# Fitting a nanobody to ribonuclease P protein component 1

A protein surface that mixes oily side chains with charged ones poses a chemical problem: a binder has to displace water from the first kind without burying the second unpaired. The target here, ribonuclease P protein component 1 from Thermococcus sibiricus, offers such a surface across its strands and loops. Every structure and binding outcome below comes from computer prediction, and none has been measured.

Target sequence: MWRNSQKWKNRASRRPQRKGEALIDKLWIFRGLDRGRMTKKTLLMHELIGLKVKVVKSSHPGLIGIEGYVIDETKNTLTILGTKVWAIPKIVAEFEFEVGDKKIRIKGEELVGRPEMRLKKR

Starting nanobody (VHH, 118 residues): EVQLVESGGGLVQPGGSLTLSCAASGFSSPILLMAWYRQAPGKKRELVAGVLSRGTPFYMDSVKGRFTISRDNAKNSVYLQMNSLRAEDTAVYYCAAVEADNPSEIYWGQGTLVTVSS

Computed backbone of the complex, before any changes:
Amino acid sequence: MWRNSQKWKNRASRRPQRKGEALIDKLWIFRGLDRGRMTKKTLLMHELIGLKVKVVKSSHPGLIGIEGYVIDETKNTLTILGTKVWAIPKIVAEFEFEVGDKKIRIKGEELVGRPEMRLKKR
Amino acid sequence: EVQLVESGGGLVQPGGSLTLSCAASGFSSPILLMAWYRQAPGKKRELVAGVLSRGTPFYMDSVKGRFTISRDNAKNSVYLQMNSLRAEDTAVYYCAAVEADNPSEIYWGQGTLVTVSS
């Protein structure tokens, strides 16, 4: 009974992924245009799903060292598949992403929001 | 009654190939991810490869270029093509799945043994 009412907590699984190819297409263009200059700014324009990630700093010491692959992302959380599934609030951690041969560190507070909103700053 | 049924394990010589298969049934929501993990004697279970429902694969570094994961959503099945096998690949391989309505839980198969030895 209670477990059935929790499916709304999986909103990331309902994200508008009309085409997995759309994400792959963006990564393809991205790799072709600026592979040698991957930076924090270009990663912020990305959906993070599928990227290799490691928690390198956190206000919660038990989260440090978690590594694996991003399998889900909401406005405020990043879900990492490693030896188990970790749902990590973005603001409590600093992450290191591996894209191609590059490793890029980003404070999770900069990742709050979806890609299309993260650079509409402020 | 979620079930993940693995097959395809066995004994193979170094440099050889194997294909692992896993069929999923009994899930009440879409399967977000299907993956393979492995556990060698005395080691922790580790992620080998995974594939998202939209087909995006990912691999641990030690198997990139040698292993290929693929998924057939119509059959709720995942496959792991393992080429250029090495002694270090010897392990029990586990099929794993994460479903949409319970994404914090990993469902596991029973495991299939892969032995790479002369």

Numbering runs sequentially along each chain and follows no antibody scheme. CDR1, CDR2 and CDR3 are the nanobody's variable loops. Each candidate is made from, and compared with, the best design so far, called the template.

## CDR2 and CDR3

How does R54G, in CDR2, affect binding compared with the starting design?

It probably matches it. Neither version settles into a dependable position on the target, so there are no contacts to show what removing the long, positive side chain does. The starting design remains the template.

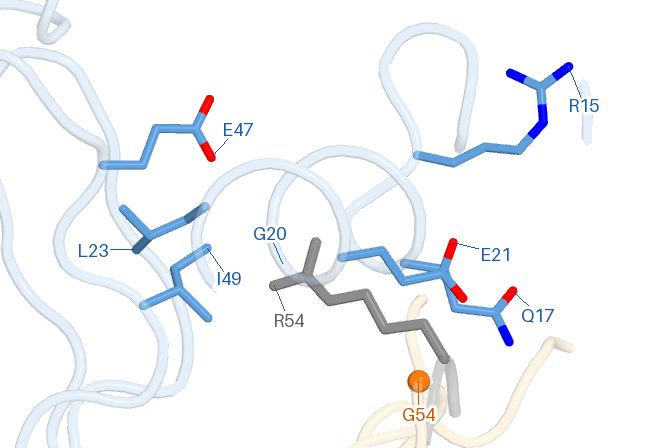
R54G is shown near target residues including E21, E47 and I49, with the old side chain gray, the new residue orange and the target's residues blue. These views use one predicted model apiece and draw its polar contacts as dashes; the discussion ignores those that don't recur across predictions.

Might S104P, in CDR3, be expected to make binding poorer?

No; it should bind better. The serine version has no reliable placement, whereas the proline rests against target V85. Proline offers a nonpolar ring and restricts the backbone, and either property may help seat the loop on a valine. S104P is carried forward.

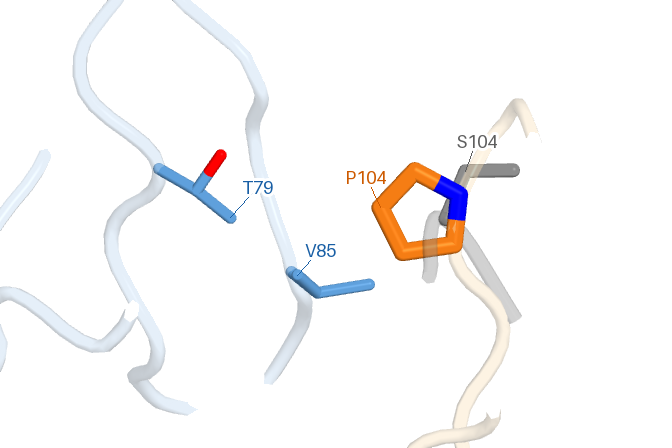
The binder's S104P mutation is shown with target T79 and V85.

## The variable loops and target I71, L81 and V85

Is L33V in CDR1, together with S53R in CDR2, better, worse or a tie?

Far better, the prediction says. Binder V33 touches target I71 and L81 just as the leucine does, and position 53 makes no lasting contact as serine or arginine. The nanobody shifts, however, and its P104 now reaches target A87 too. The shorter valine may let the surfaces fit more closely, but neither mutation is tested alone, so neither can take the credit. Both enter the template.

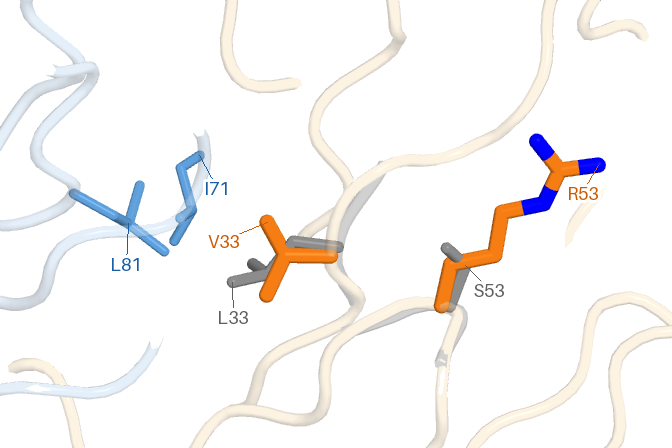
L33V and S53R are shown with target I71 and L81, the old binder overlaid on the new pose.

Does A100L, in CDR3, make a weaker or stronger partner for the target?

Apparently neither, as modelled. The alanine has no steady partner, while the leucine lies against target R15 and R18 and forms a backbone hydrogen bond to R15. The binder moves, its L32 meeting target I71, but V98 leaves target I71, P104 leaves target A87, and R53 comes up against the equally positive target R18. Gains and losses may cancel, and A100 stays.

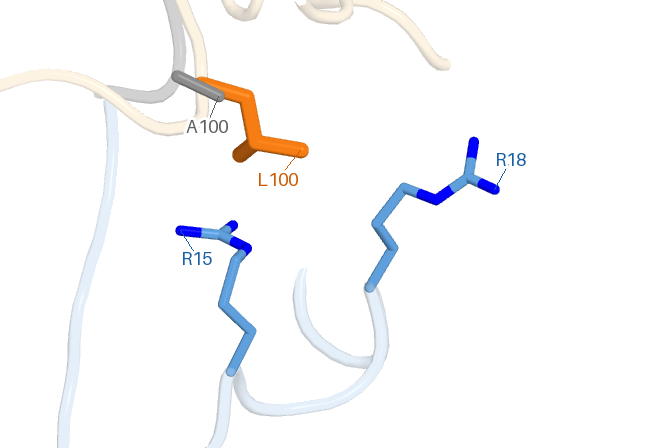
A100L is shown with target R15 and R18, the old binder overlaid on the new pose.

If V98I and E105Y are both introduced into CDR3, is binding predicted to drop?

Yes, it is predicted to drop. The larger I98 keeps the valine's contact with target I71 and adds L81, while binder V33 loses L81. Position 105 only grazes target V85 as either glutamate or tyrosine. Isoleucine might crowd its neighbours, but other contacts are gained, and the cause cannot be assigned to one mutation. Neither is kept.

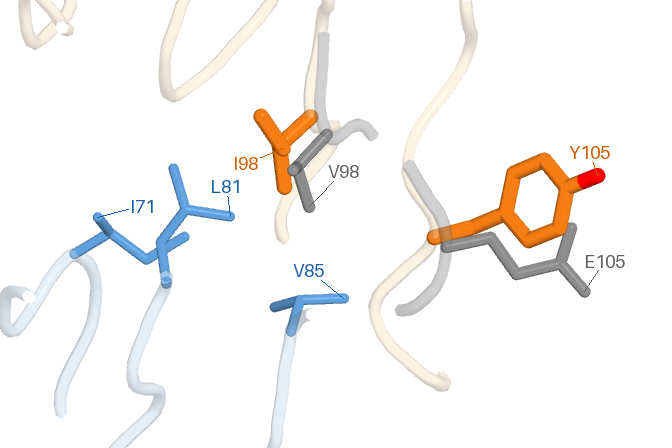
V98I and E105Y are shown with target I71, L81 and V85.

For someone deciding whether to order the CDR3 mutation P104V, does it bind better or worse than the template?

Worse; predicted binding falls. Proline sits against target V85 and A87, but valine merely brushes V85. The nanobody shifts, and although its L32 moves from target D72 onto I71, its F58 and V98 both lose I71. Valine is nonpolar too, which suggests that this position depends on proline's shape or stiffness. P104 stays.

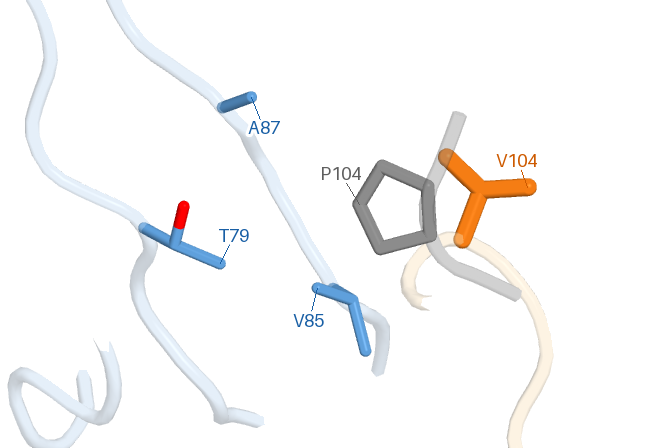
P104V is shown with target T79, V85 and A87.

How does P104S, a return to the original serine, compare with the template?

It probably underperforms it. Serine gives up target A87 and hardly reaches V85. In the shifted complex, binder L32 and R53 find target W2, but L32 loses target D72 and V98 loses target I71. With both a polar and a nonpolar replacement falling short, the likeliest reading is that the ring holds CDR3 in a useful shape. The template keeps its proline.

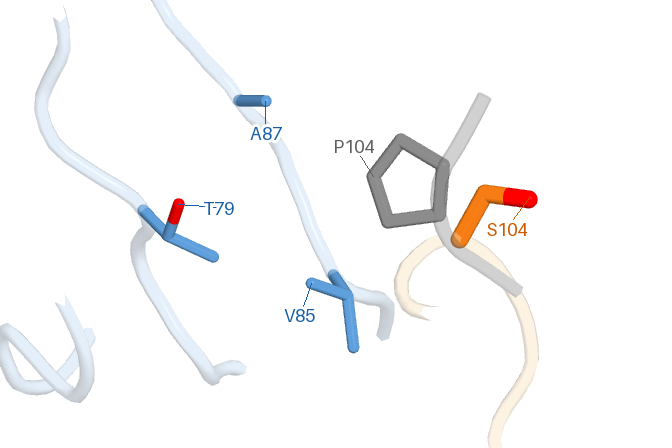
P104S is shown with target T79, V85 and A87.

## CDR1 and CDR2 along the target's Y69 to D72 strand

Might L32K, in CDR1, be expected to bind the target more poorly?

No; binding should be similar. Leucine lies against the acidic target D72, and lysine keeps that contact, adds a salt bridge to it and touches target I71. Meanwhile binder V33 loses target L81, P104 loses target A87, and R54 nears the positive target K26. Those changes, or the cost of stripping water from two charges, may offset the bridge. The mutation is not kept.

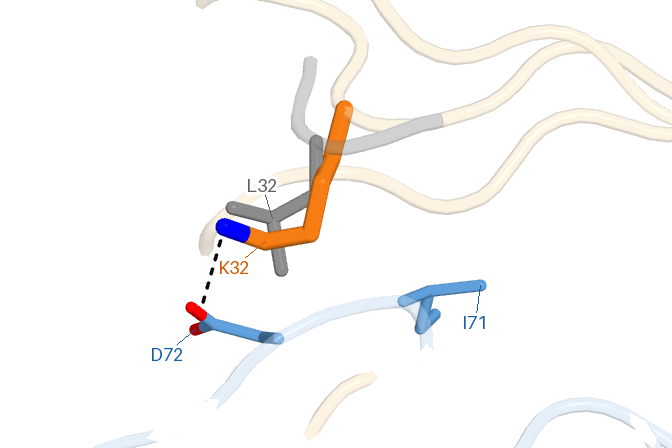
L32K is shown with target I71 and D72.

Does F58L, in CDR2, rate as better, worse or a tie?

Worse, by prediction. The phenylalanine ring spans target Y69 and I71, whereas leucine touches G50 and Y69 and no longer reaches I71. A broad, flat ring probably covers this stretch of strand better than a smaller, branched side chain can. F58 stays.

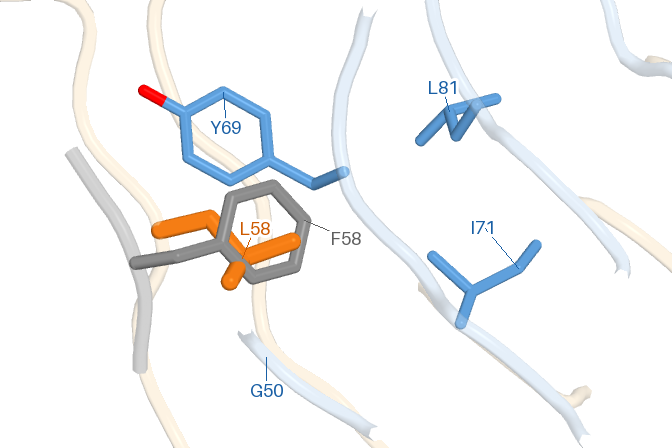
F58L is shown with target G50, Y69, I71 and L81.

Is the candidate with L52T, in CDR2, a weaker or stronger partner?

Slightly stronger, it appears from the model. Leucine contacts target I49 and I71, while threonine keeps only I49 as the nanobody shifts. Losing a contact does not explain a gain, although a smaller, more polar residue may sit more easily at the edge of the nonpolar patch. L52T joins the template.

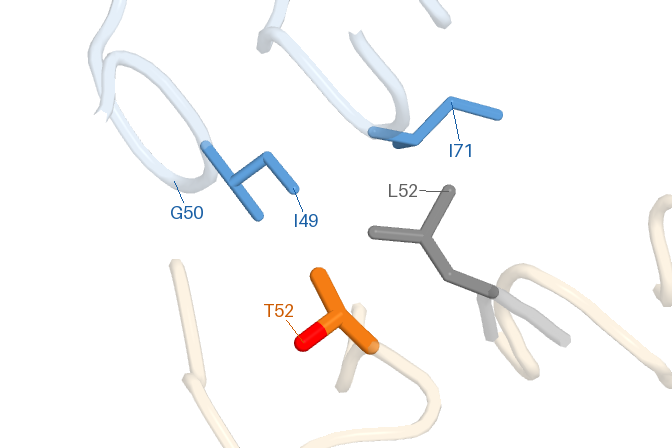
L52T is shown with target I49, G50 and I71.

Supposing F58A is introduced into CDR2, is binding predicted to drop?

Yes, it is predicted to drop sharply. The template's ring lies on target Y69 and I71, but with alanine the nanobody can no longer be placed with confidence. Leucine costs something here and a lone methyl group costs far more, which suggests that the ring anchors the interface. The template is unchanged.

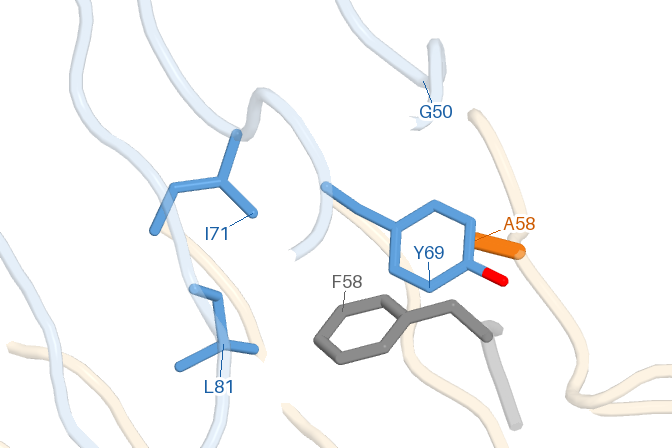
F58A is shown with target G50, Y69, I71 and L81.

## The variable loops and the target's N-terminal region

Would an order for E105K, in CDR3, bring a better or worse binder than the template?

Neither; predicted binding is about the same. Glutamate only skims target V85, and lysine has no steady partner. Nearby contacts are redistributed, with binder V98 gaining target L81 and V85, V33 losing target L81, and I106 losing target L81 and K84. Tolerance of a charge reversal suggests that charge matters little here. E105 stays.

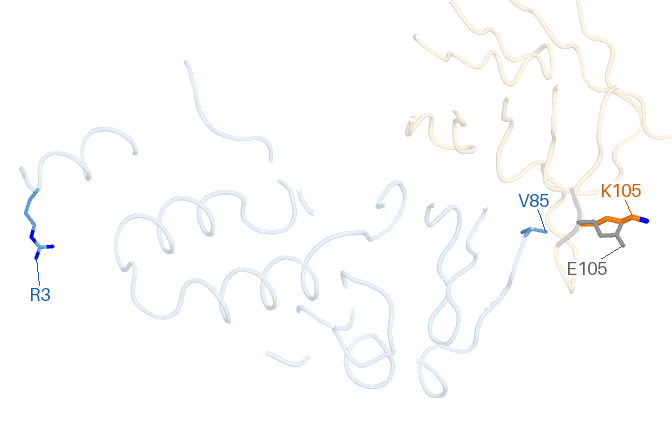
E105K is shown with target R3 and V85.

How does D101W, in CDR3, affect the binder relative to the template?

It probably matches the template. Neither aspartate nor tryptophan holds a contact with the target, so the large ring presumably has nothing to cover. Elsewhere, binder L32 gains target I71 and F58 gains target G50, while V33 loses target L81. The mutation is set aside.

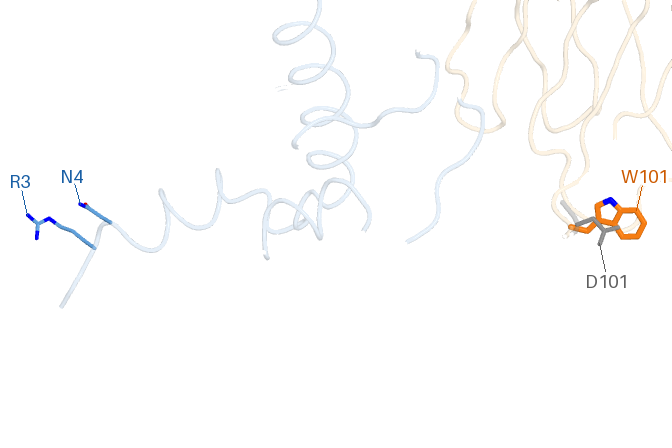
D101W is shown with target R3 and N4.

Could R53Y, in CDR2, be expected to weaken binding?

No; similar binding is expected. Neither arginine nor tyrosine engages the target steadily. The nanobody shifts so that its R54 meets target M1 and S5 while its T52 leaves target I49, with no evident net effect. Position 53 therefore seems not to need a positive charge, though the template retains R53.

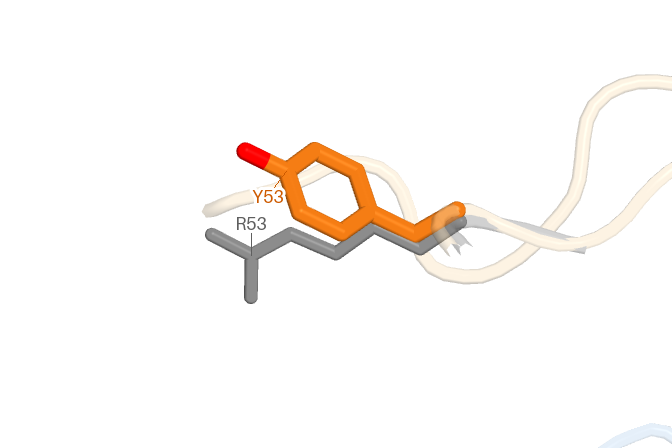
R53Y is shown with the old binder overlaid on the new pose and no target residue near enough to draw.

Is the CDR3 pair A100L and N102D better, worse or a tie?

A predicted tie. Neither original residue has a stable contact, whereas L100 touches target P16 and D102 lies against target W8 and K9, hydrogen bonding to W8 and to the backbone of K9. Binder S28 and S29 also pick up target R15. These contacts all fall near the target's N-terminus, and if that segment is mobile, holding it still may cost as much as they return. Neither mutation is kept.

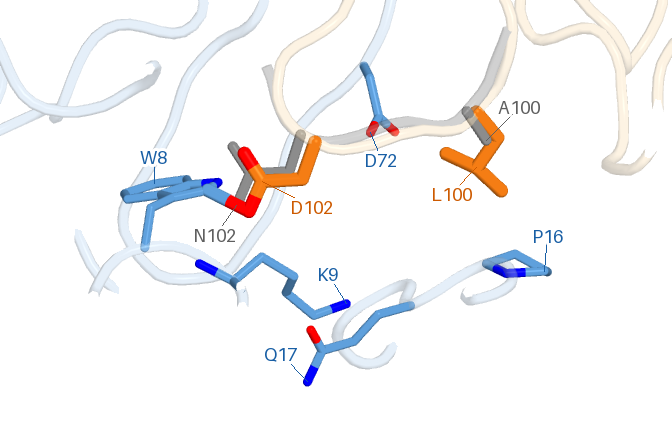
A100L and N102D are shown with target residues including W8, K9 and P16, the old binder overlaid on the new pose.

Does P30E, in CDR1, give a weaker or stronger partner for the target?

Apparently neither, in the prediction. The proline has no regular contact, while glutamate rests on target W8 and hydrogen bonds to it. The nanobody shifts, and the backbone of its F27, S28 and S29 forms hydrogen bonds to target R3. Such bonds may simply replace ones already made with water. The template keeps P30.

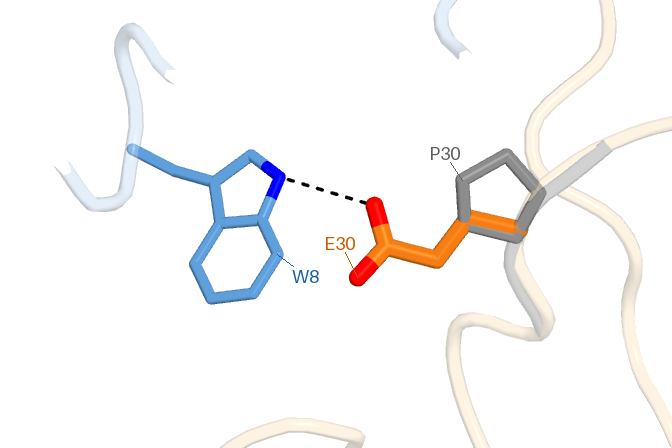
P30E is shown with target W8, the old binder overlaid on the new pose.

## The interface as a whole

The best design carries L33V, L52T, S53R and S104P. It is predicted to bind far better than the starting nanobody, with moderate confidence in its modelled interface.

Final sequence: EVQLVESGGGLVQPGGSLTLSCAASGFSSPILVMAWYRQAPGKKRELVAGVTRRGTPFYMDSVKGRFTISRDNAKNSVYLQMNSLRAEDTAVYYCAAVEADNPPEIYWGQGTLVTVSS

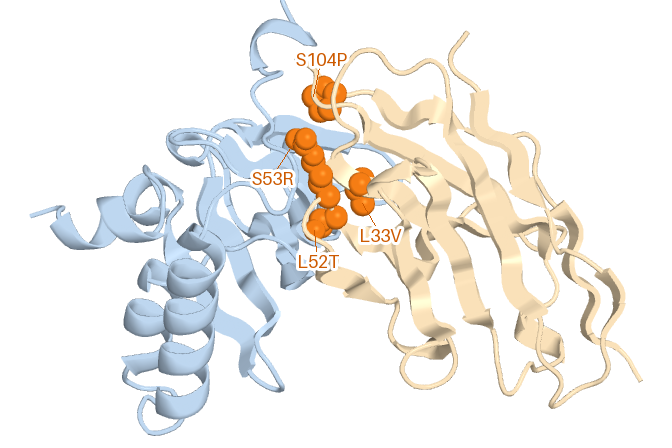
The whole final complex is shown with the target pale blue, the binder pale orange and the side chains that differ from the start as orange spheres.

The predictions favor a binder that fits closely over the target's largely nonpolar strand surface of Y69, I71, L81, V85 and A87. The clearest preferences are an aromatic ring at binder position 58, spanning target Y69 and I71, and proline at 104, against target V85 and A87. Compact residues suit the rest of the patch: threonine at 52 by a slight margin, and valines at 33 and 98, though the evidence for those two comes only from paired mutations. Binder L47 and I106 add further packing around target L81.

Polar contacts complete the modelled interface. Binder R54 pairs with target E47 and binder D61 with target K52, while binder Y37 hydrogen bonds to the backbone of target G82 and the backbone of binder Y59 to target Y69. Their individual worth is not established.

The predictions argue against shrinking binder F58, replacing P104, or combining V98I with E105Y. They show no clear reward for a salt bridge to target D72, for large rings at binder positions 53 and 101, or for extra contacts near the target's N-terminus. What they favor is keeping the phenylalanine and the proline seated on the strands.